Mutating a minibinder against a phosphopantetheine-binding protein

The target was a phosphopantetheine-binding protein from Microbacterium.

Target sequence: MSIDQISTDSSHVATSIRDYMTSGMSSPSAQALTDDDNIFELGFVTSLFAMQLLDFVEEEFSVEIPDDEITLANFSSVARLTALVTRLRDDHAA

Starting binder sequence: SPDERIVRRTGSLFKQYVDFLVAKGDMNYDELLKKIEETKDEHLRYYKKNNPKIEDSVKEALEEIIEDFKN

Modelled complex:
């Protein structure tokens, strides 16, 4: 497995997460979301979106997130959630 | 019947977010309860369409949290 292949997978994961996080938002700020923006601090999401996000990630990427990693910090941004998913998929693919 | 593991995992993340919002001071529990009640049915329809096997578990998680707000 090459570094280029891992980088491409991470970019696809980030794109999918970014699209999901922004598609359910009507705020103009959601369209300007950066990958490091904390979606919970910015108030772009309803409280119930946090529940949907967990289901989306596990179904979309076929991963099971360990209970101790189901945290606001890990789900707070495109970059952080992408890093979590990529790590879990790399463990599976290895 | 509701899957207790799914109820726990989904409820945990949601409760963490609720506690964050209250601690930050952007909302109080009454405002959060109102928003949850207003969006609950749409939220459950999302699971009915996209992952129906967990809809009952999500419903149970929501009901437990709503009841906690009222007490």

All structures and outcomes here were computed, not measured, with each mutant judged by comparing predicted interfaces.

1. I36E/T39E put acids on the binder's second helix, where I36 had grazed target S47 and L48, and T39 had grazed L48. The mutant ranked worse than the start, which remained the working design. E36 hydrogen-bonded to target S47, but binder F14 lost contact with target L48. Charged groups were probably poor neighbours for that leucine.

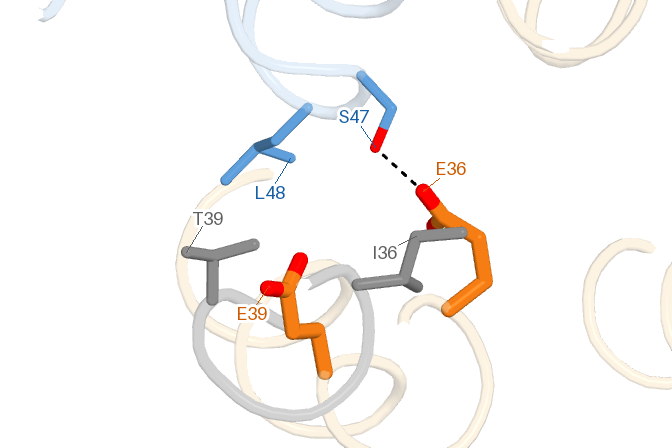
I36E/T39E is shown near target S47 and L48, with old side chains gray, new ones orange and target residues blue. Dashes in these pictures mark polar contacts in a single prediction; the text counts only contacts that most of the models share.

2. Q16K/I54R replaced a glutamine that hydrogen-bonded to the backbone of target I70 and L72, and an isoleucine resting against target D55. The pair was predicted to be harmful. R54 formed salt bridges with target D55 and E59, while K16 lost the bond to L72 and binder R8 lost its bridge to target D67. The new charge pairs apparently did not repay the losses.

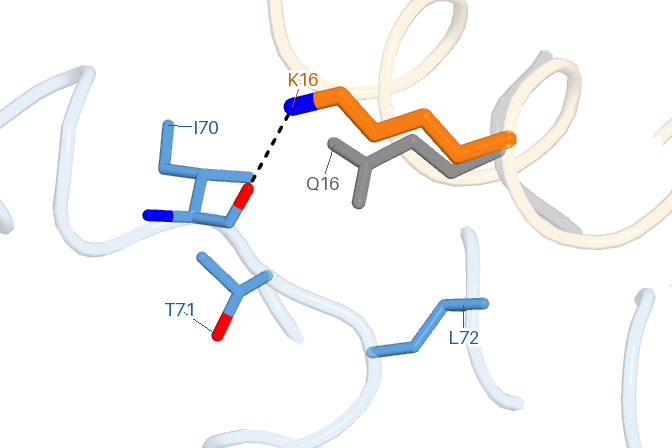
Q16K is shown beside target I70, T71 and L72.

3. In F14S/K40Y, the outgoing phenylalanine had lain against target S47, L48 and M51, and the lysine had just reached L48. This mutant ranked worse and could not be placed reliably on the target. Serine may have left the hydrophobic patch uncovered, though the tyrosine could also have contributed.

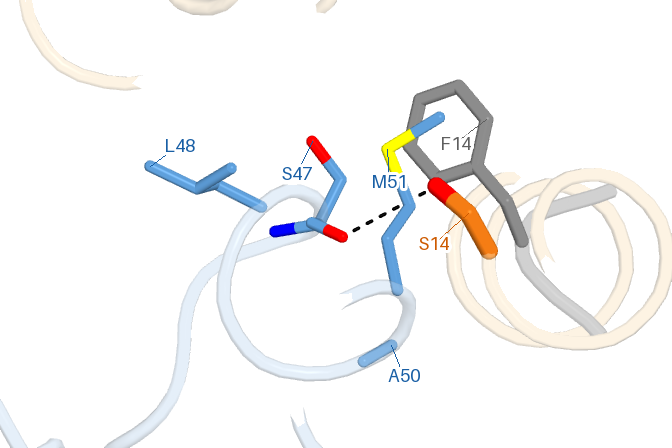
F14S is shown with target S47, L48, A50 and M51.

4. I6R/F14M changed an isoleucine with no stable target contact, along with the same phenylalanine over target S47, L48 and M51. It ranked far better and became the working design. M14 kept those partners, and R6 made no lasting contact. Elsewhere, binder R5 gained a salt bridge to target D67, and binder Y17 and V58 met target T46 and M51, respectively. Flexible methionine may have let the helices settle, and arginine may have suited the acidic target, but neither was tested alone.

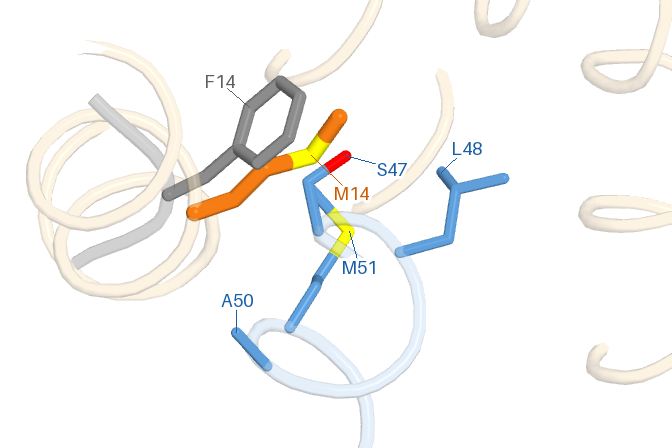
F14M is shown among target S47, L48, A50 and M51.

5. Y17V/K24E altered a tyrosine that touched target F40, V45, T46, S47 and A50 and hydrogen-bonded to the V45 backbone, plus a lysine bonded to the backbone of target E41. The mutations were predicted to be very harmful. V17 reached target F40, S47 and L72, but the backbone bonds vanished and E24 found no partner. Valine probably lacked the reach to fill the site, and target E41 may have repelled the glutamate.

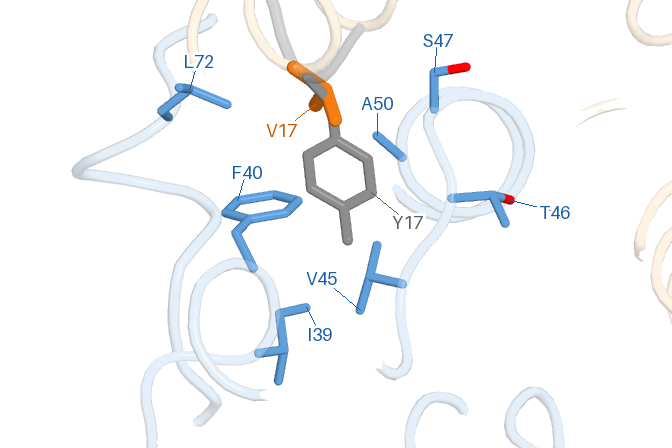
Y17V is shown with target residues including F40, V45, S47 and L72.

6. Q16K/V18W exchanged the glutamine bonded to the backbone of target I70 and L72, and a valine that brushed target S47. The result ranked far worse. W18 pressed against S47 and hydrogen-bonded to it, but K16 lacked the L72 bond and binder L13 lost target A50. The bulky indole may have nudged the first helix out of position.

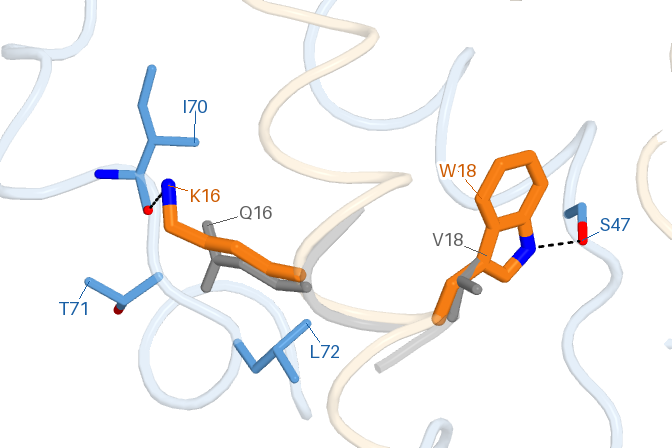
Q16K/V18W is shown near target S47, I70, T71 and L72.

7. L13E/Y46M replaced a leucine nestled among target A50, I70, T71, L72 and F75, and a tyrosine lying against target Q52. It was predicted to be very harmful, and no dependable arrangement of the complex emerged. Burying a carboxylate among mostly nonpolar residues was a likely cost, although the effect of Y46M could not be separated.

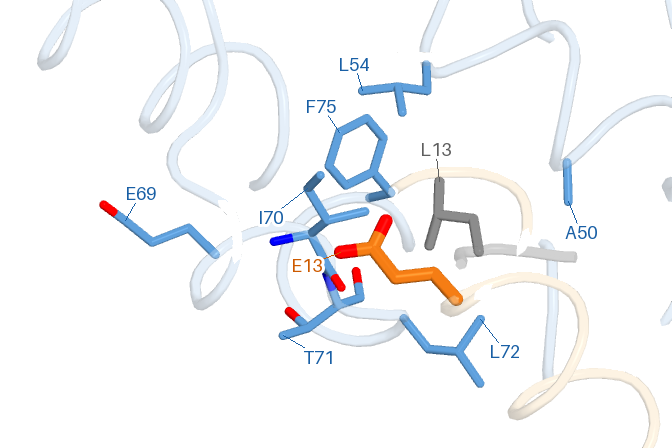
L13E is laid onto the earlier design's pose, near target A50, I70, L72 and F75.

8. R9L/L62P removed an arginine that formed salt bridges with target E58 and D67, bonded to the I65 backbone and touched I70, together with a leucine contacting target M51. The mutant ranked worse. The binder shifted, setting L9 against target M51, D67 and I70 while binder R5 took over the links to E58 and I65. P62 had no stable contact, and proline, which lacks a backbone amide hydrogen, may have weakened the third helix.

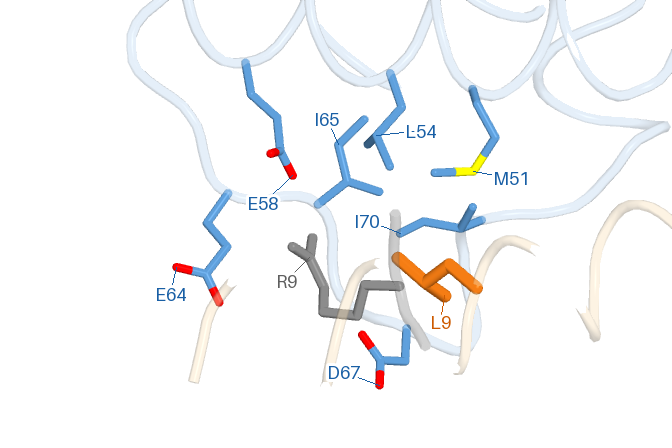
R9L is shown with target residues including M51, E58, D67 and I70.

9. Q16Y/Y17H changed neighbours that both hydrogen-bonded to the target's backbone, the glutamine at I70 and L72 and the tyrosine at V45. It ranked far worse, and the binder's placement was uncertain. Histidine was perhaps too short to replace the tyrosine hydroxyl, while a ring at position 16 could not mimic the glutamine amide.

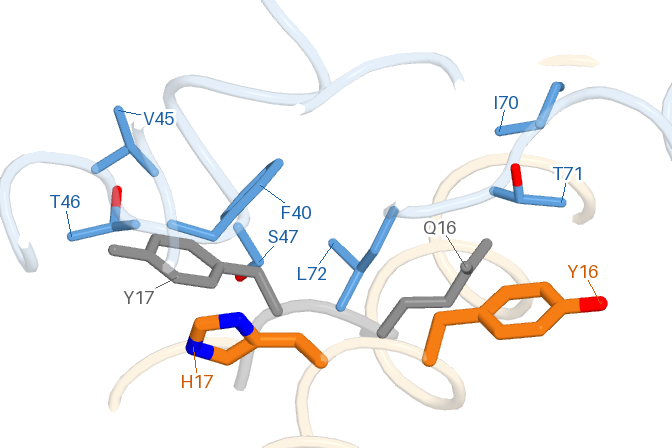
Q16Y/Y17H is shown with target residues including F40, V45, I70 and L72.

10. F20I/I54V shrank a phenylalanine touching target E41 and L72 and an isoleucine touching target D55. Together they were predicted to be very harmful. I20 retained only L72, V54 lost steady contact, and binder H43 lost its hydrogen bond to target Q52. Both replacements stayed hydrophobic but were probably too short to span the interface.

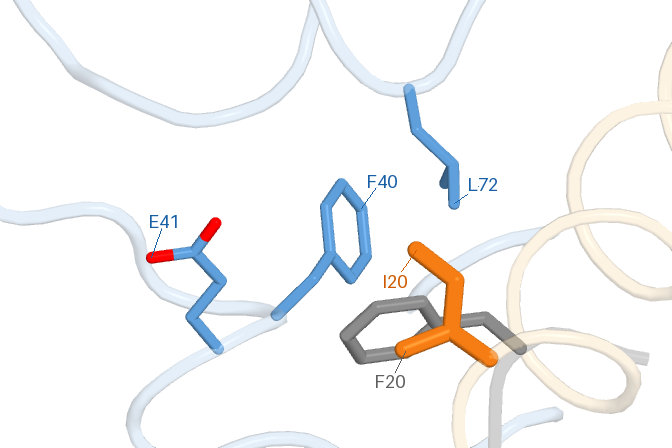
F20I is shown beside target F40, E41 and L72.

11. Y46R/I54V substituted the binder residues that leaned on target Q52 and D55, respectively. This mutant ranked far worse. R46 only skimmed target S23 and G24, V54 again had no stable partner, and binder H43 lost its hydrogen bond and packing with Q52. The tyrosine may have helped seat the second helix, though I54V could have shared the blame.

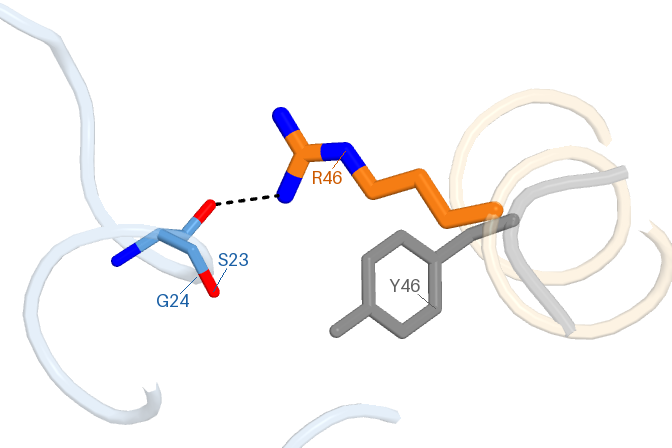
Y46R is shown near target S23 and G24, with the old binder laid onto the new pose.

12. Y46T/I54Y varied the same positions, next to target Q52 and D55. The combination was predicted to be very harmful. Y54 touched and hydrogen-bonded to target E59, but T46 made no lasting contact, and binder H43 traded its earlier hold on Q52 for a backbone hydrogen bond. An aromatic ring on the third helix seemingly could not replace one on the second.

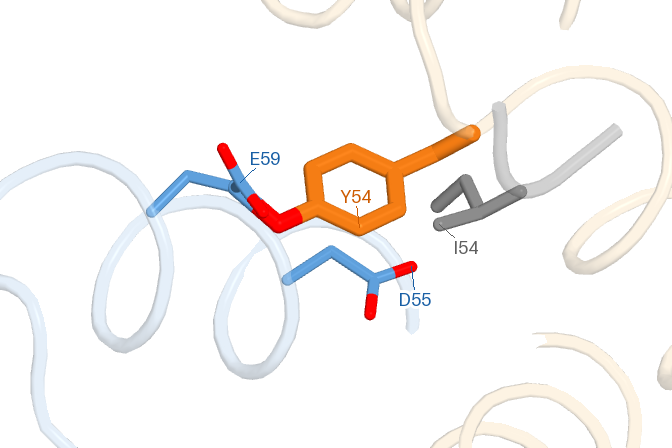
I54Y is shown with target D55 and E59.

13. T10S/K53H replaced a threonine against target M51 and a lysine at the fringe of target E59. It ranked far worse. S10 kept M51 and added a hydrogen bond to target D55, while binder N51 lost its bond to D55 and binder Y17 lost target A50. These modest rearrangements did not readily explain so large a drop.

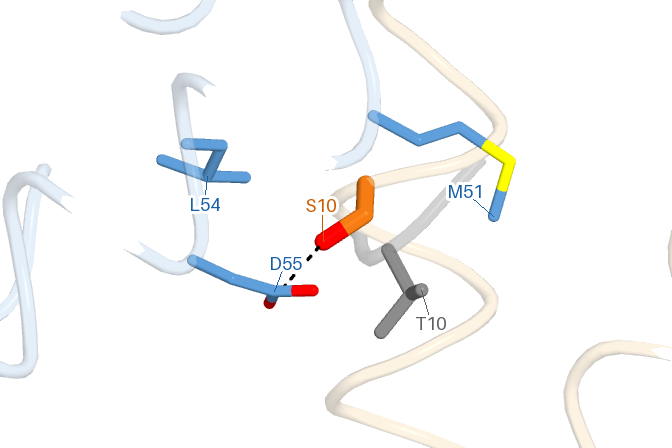
T10S is shown near target M51, L54 and D55.

14. Q16E/Y46M changed the glutamine bonded to the backbone of target I70 and L72, and the tyrosine beside target Q52. The mutations were predicted to be very harmful, leaving no trustworthy model of the complex. Charged glutamate cannot donate a hydrogen bond to a backbone carbonyl and may have been repelled by the acidic target. Losing the tyrosine ring could have mattered as well.

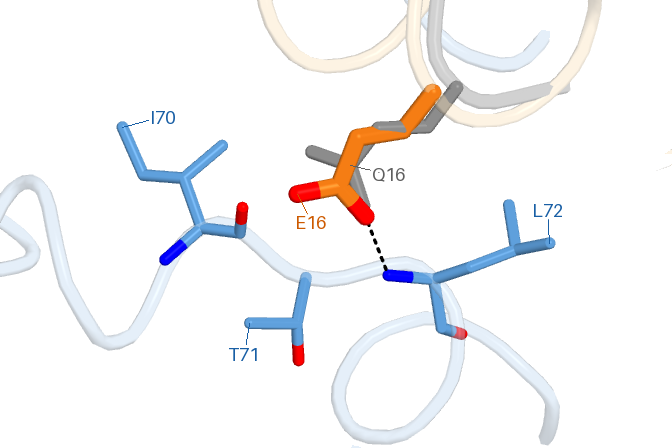
Q16E is shown alongside target I70, T71 and L72.

15. F20E/I36S put polar residues in place of the phenylalanine on target E41 and L72 and an isoleucine that lightly met target S47. The mutant ranked far worse. E20 still touched L72 but sat close to the negative charge of E41, and S36 had no stable contact. Repulsion and the loss of aromatic surface were plausible causes.

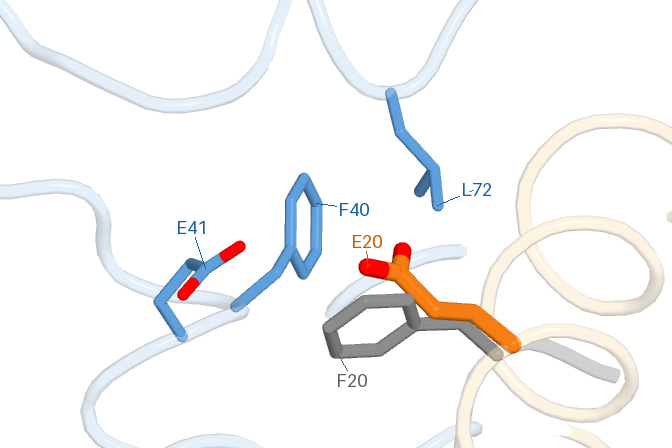
F20E is shown with target F40, E41 and L72.

16. R9I/Q16K replaced the arginine linked to target E58, I65, D67 and I70, and the glutamine bonded to the backbone of target I70 and L72. The pair was predicted to be helpful and joined I6R/F14M in the working design. The binder shifted, with I9 lying against target M51, L54 and I70 and K16 against target T71. Binder R5 took up the E58 salt bridge and the I65 backbone bond. Isoleucine probably covered nonpolar surface while R5 preserved the polar links. R9L had accompanied a similar shift, so proline may have spoiled that mutant. Q16K had appeared in poorer mutants too, and its own effect remained unresolved.

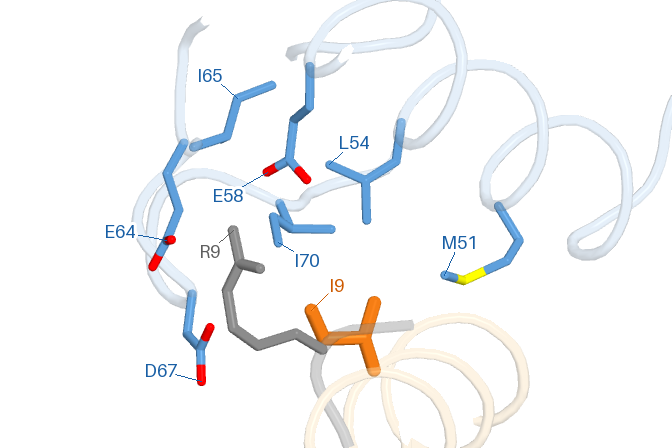
R9I is shown with target residues including M51, L54, E58 and I70.

17. S12R/L13F enlarged a serine without a stable partner and the leucine that now touched target A50, M51 and I70. It ranked worse than the new working design. R12 formed a salt bridge with target D67 and bonded to the backbone of D67 and I70, while F13 additionally reached target L72 and F75. However, binder K16 lost target T71 and binder Y17 lost L72, suggesting that the larger side chains displaced useful neighbours.

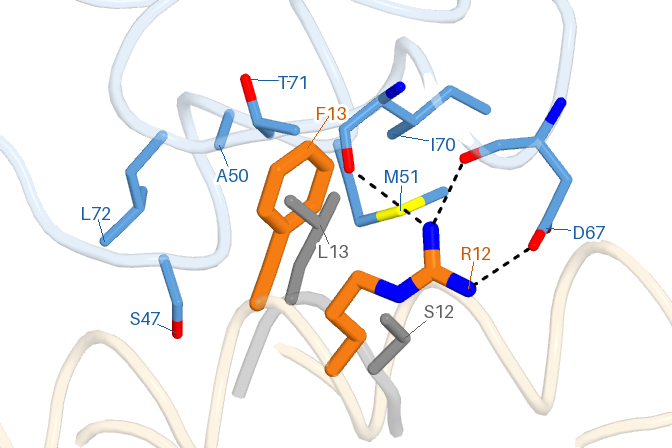
S12R/L13F is shown with target residues including A50, M51, D67 and I70.

18. L13F/F20L swapped the leucine on target A50, M51 and I70 with the phenylalanine on target F40, E41 and L72. The swap was predicted to be harmful. F13 added target T71 and L72, but L20 fell short of L72, and binder K16 and Y17 again lost T71 and L72, respectively. Those recurring losses suggested crowding by a ring at position 13.

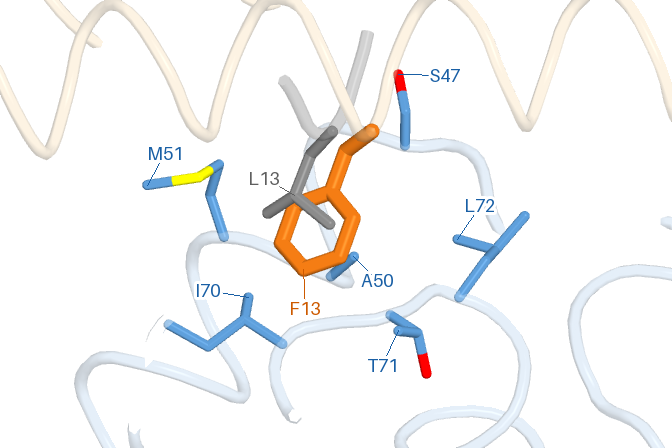
L13F is shown among target S47, A50, M51, I70, T71 and L72.

19. Y17E/Y46S replaced one tyrosine contacting target T46, S47 and L72 and another that now rested on target L48. The mutant ranked far worse and had no reliable position on the target. Removing both rings probably stripped away too much packing surface.

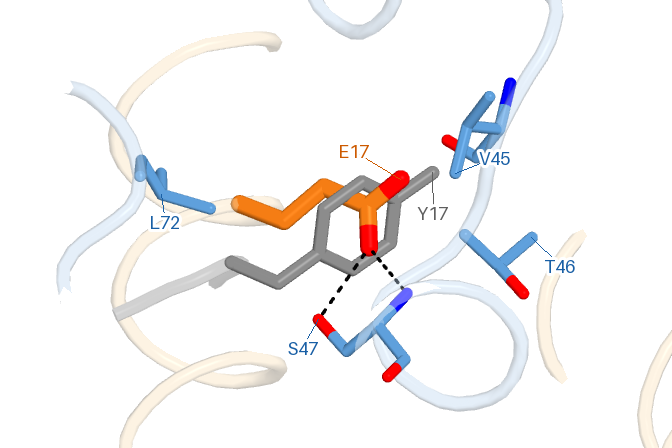
Y17E is shown near target V45, T46, S47 and L72.

The best design overall was mutant 16, which carried I6R/R9I/F14M/Q16K. It ranked far better than the start, and its interface was predicted with confidence.

Final binder sequence: SPDERRVRITGSLMKKYVDFLVAKGDMNYDELLKKIEETKDEHLRYYKKNNPKIEDSVKEALEEIIEDFKN

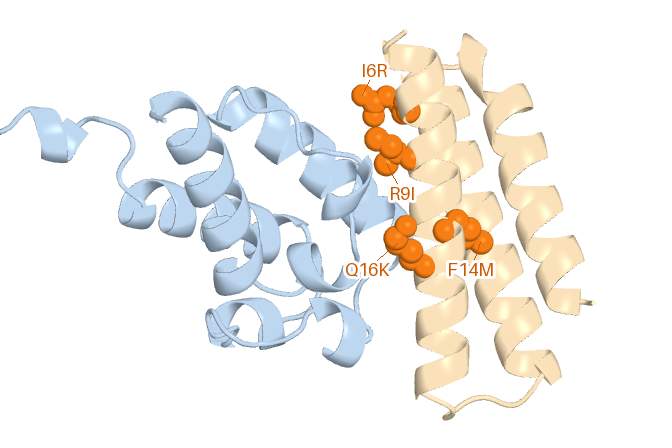
The whole final complex is shown with the target pale blue, the binder pale orange and side chains that differ from the start as orange spheres.

The predictions favored a first helix with medium-sized aliphatic residues at its centre: binder I9 and L13 together covered target A50, M51, L54 and I70. Further along, they favored aromatic rings, with binder Y17 on target T46, S47 and L72, and binder F20 on target F40, E41 and L72. Basic residues suited the acidic rim, where binder R5, R6 and R8 paired with target E58, D55 and D67, respectively, and binder K24 bonded to the backbone of target E41. On the second helix, binder H43 and Y46 covered target L48, and binder E42 hydrogen-bonded to target T46. Binder M14 and K16 both arrived in helpful pairs, although M14 was not among the final contacts.

Because mutations always came in pairs, the preferences at single positions remained inferences. The predictions disfavored acids at binder positions 13, 16, 17 and 20, extra bulk at 13 or 18, proline within a helix, and replacement of Y17, F20 or Y46. They favored new salt bridges and hydrogen bonds only alongside a well-fitted nonpolar centre and its flanking aromatic rings.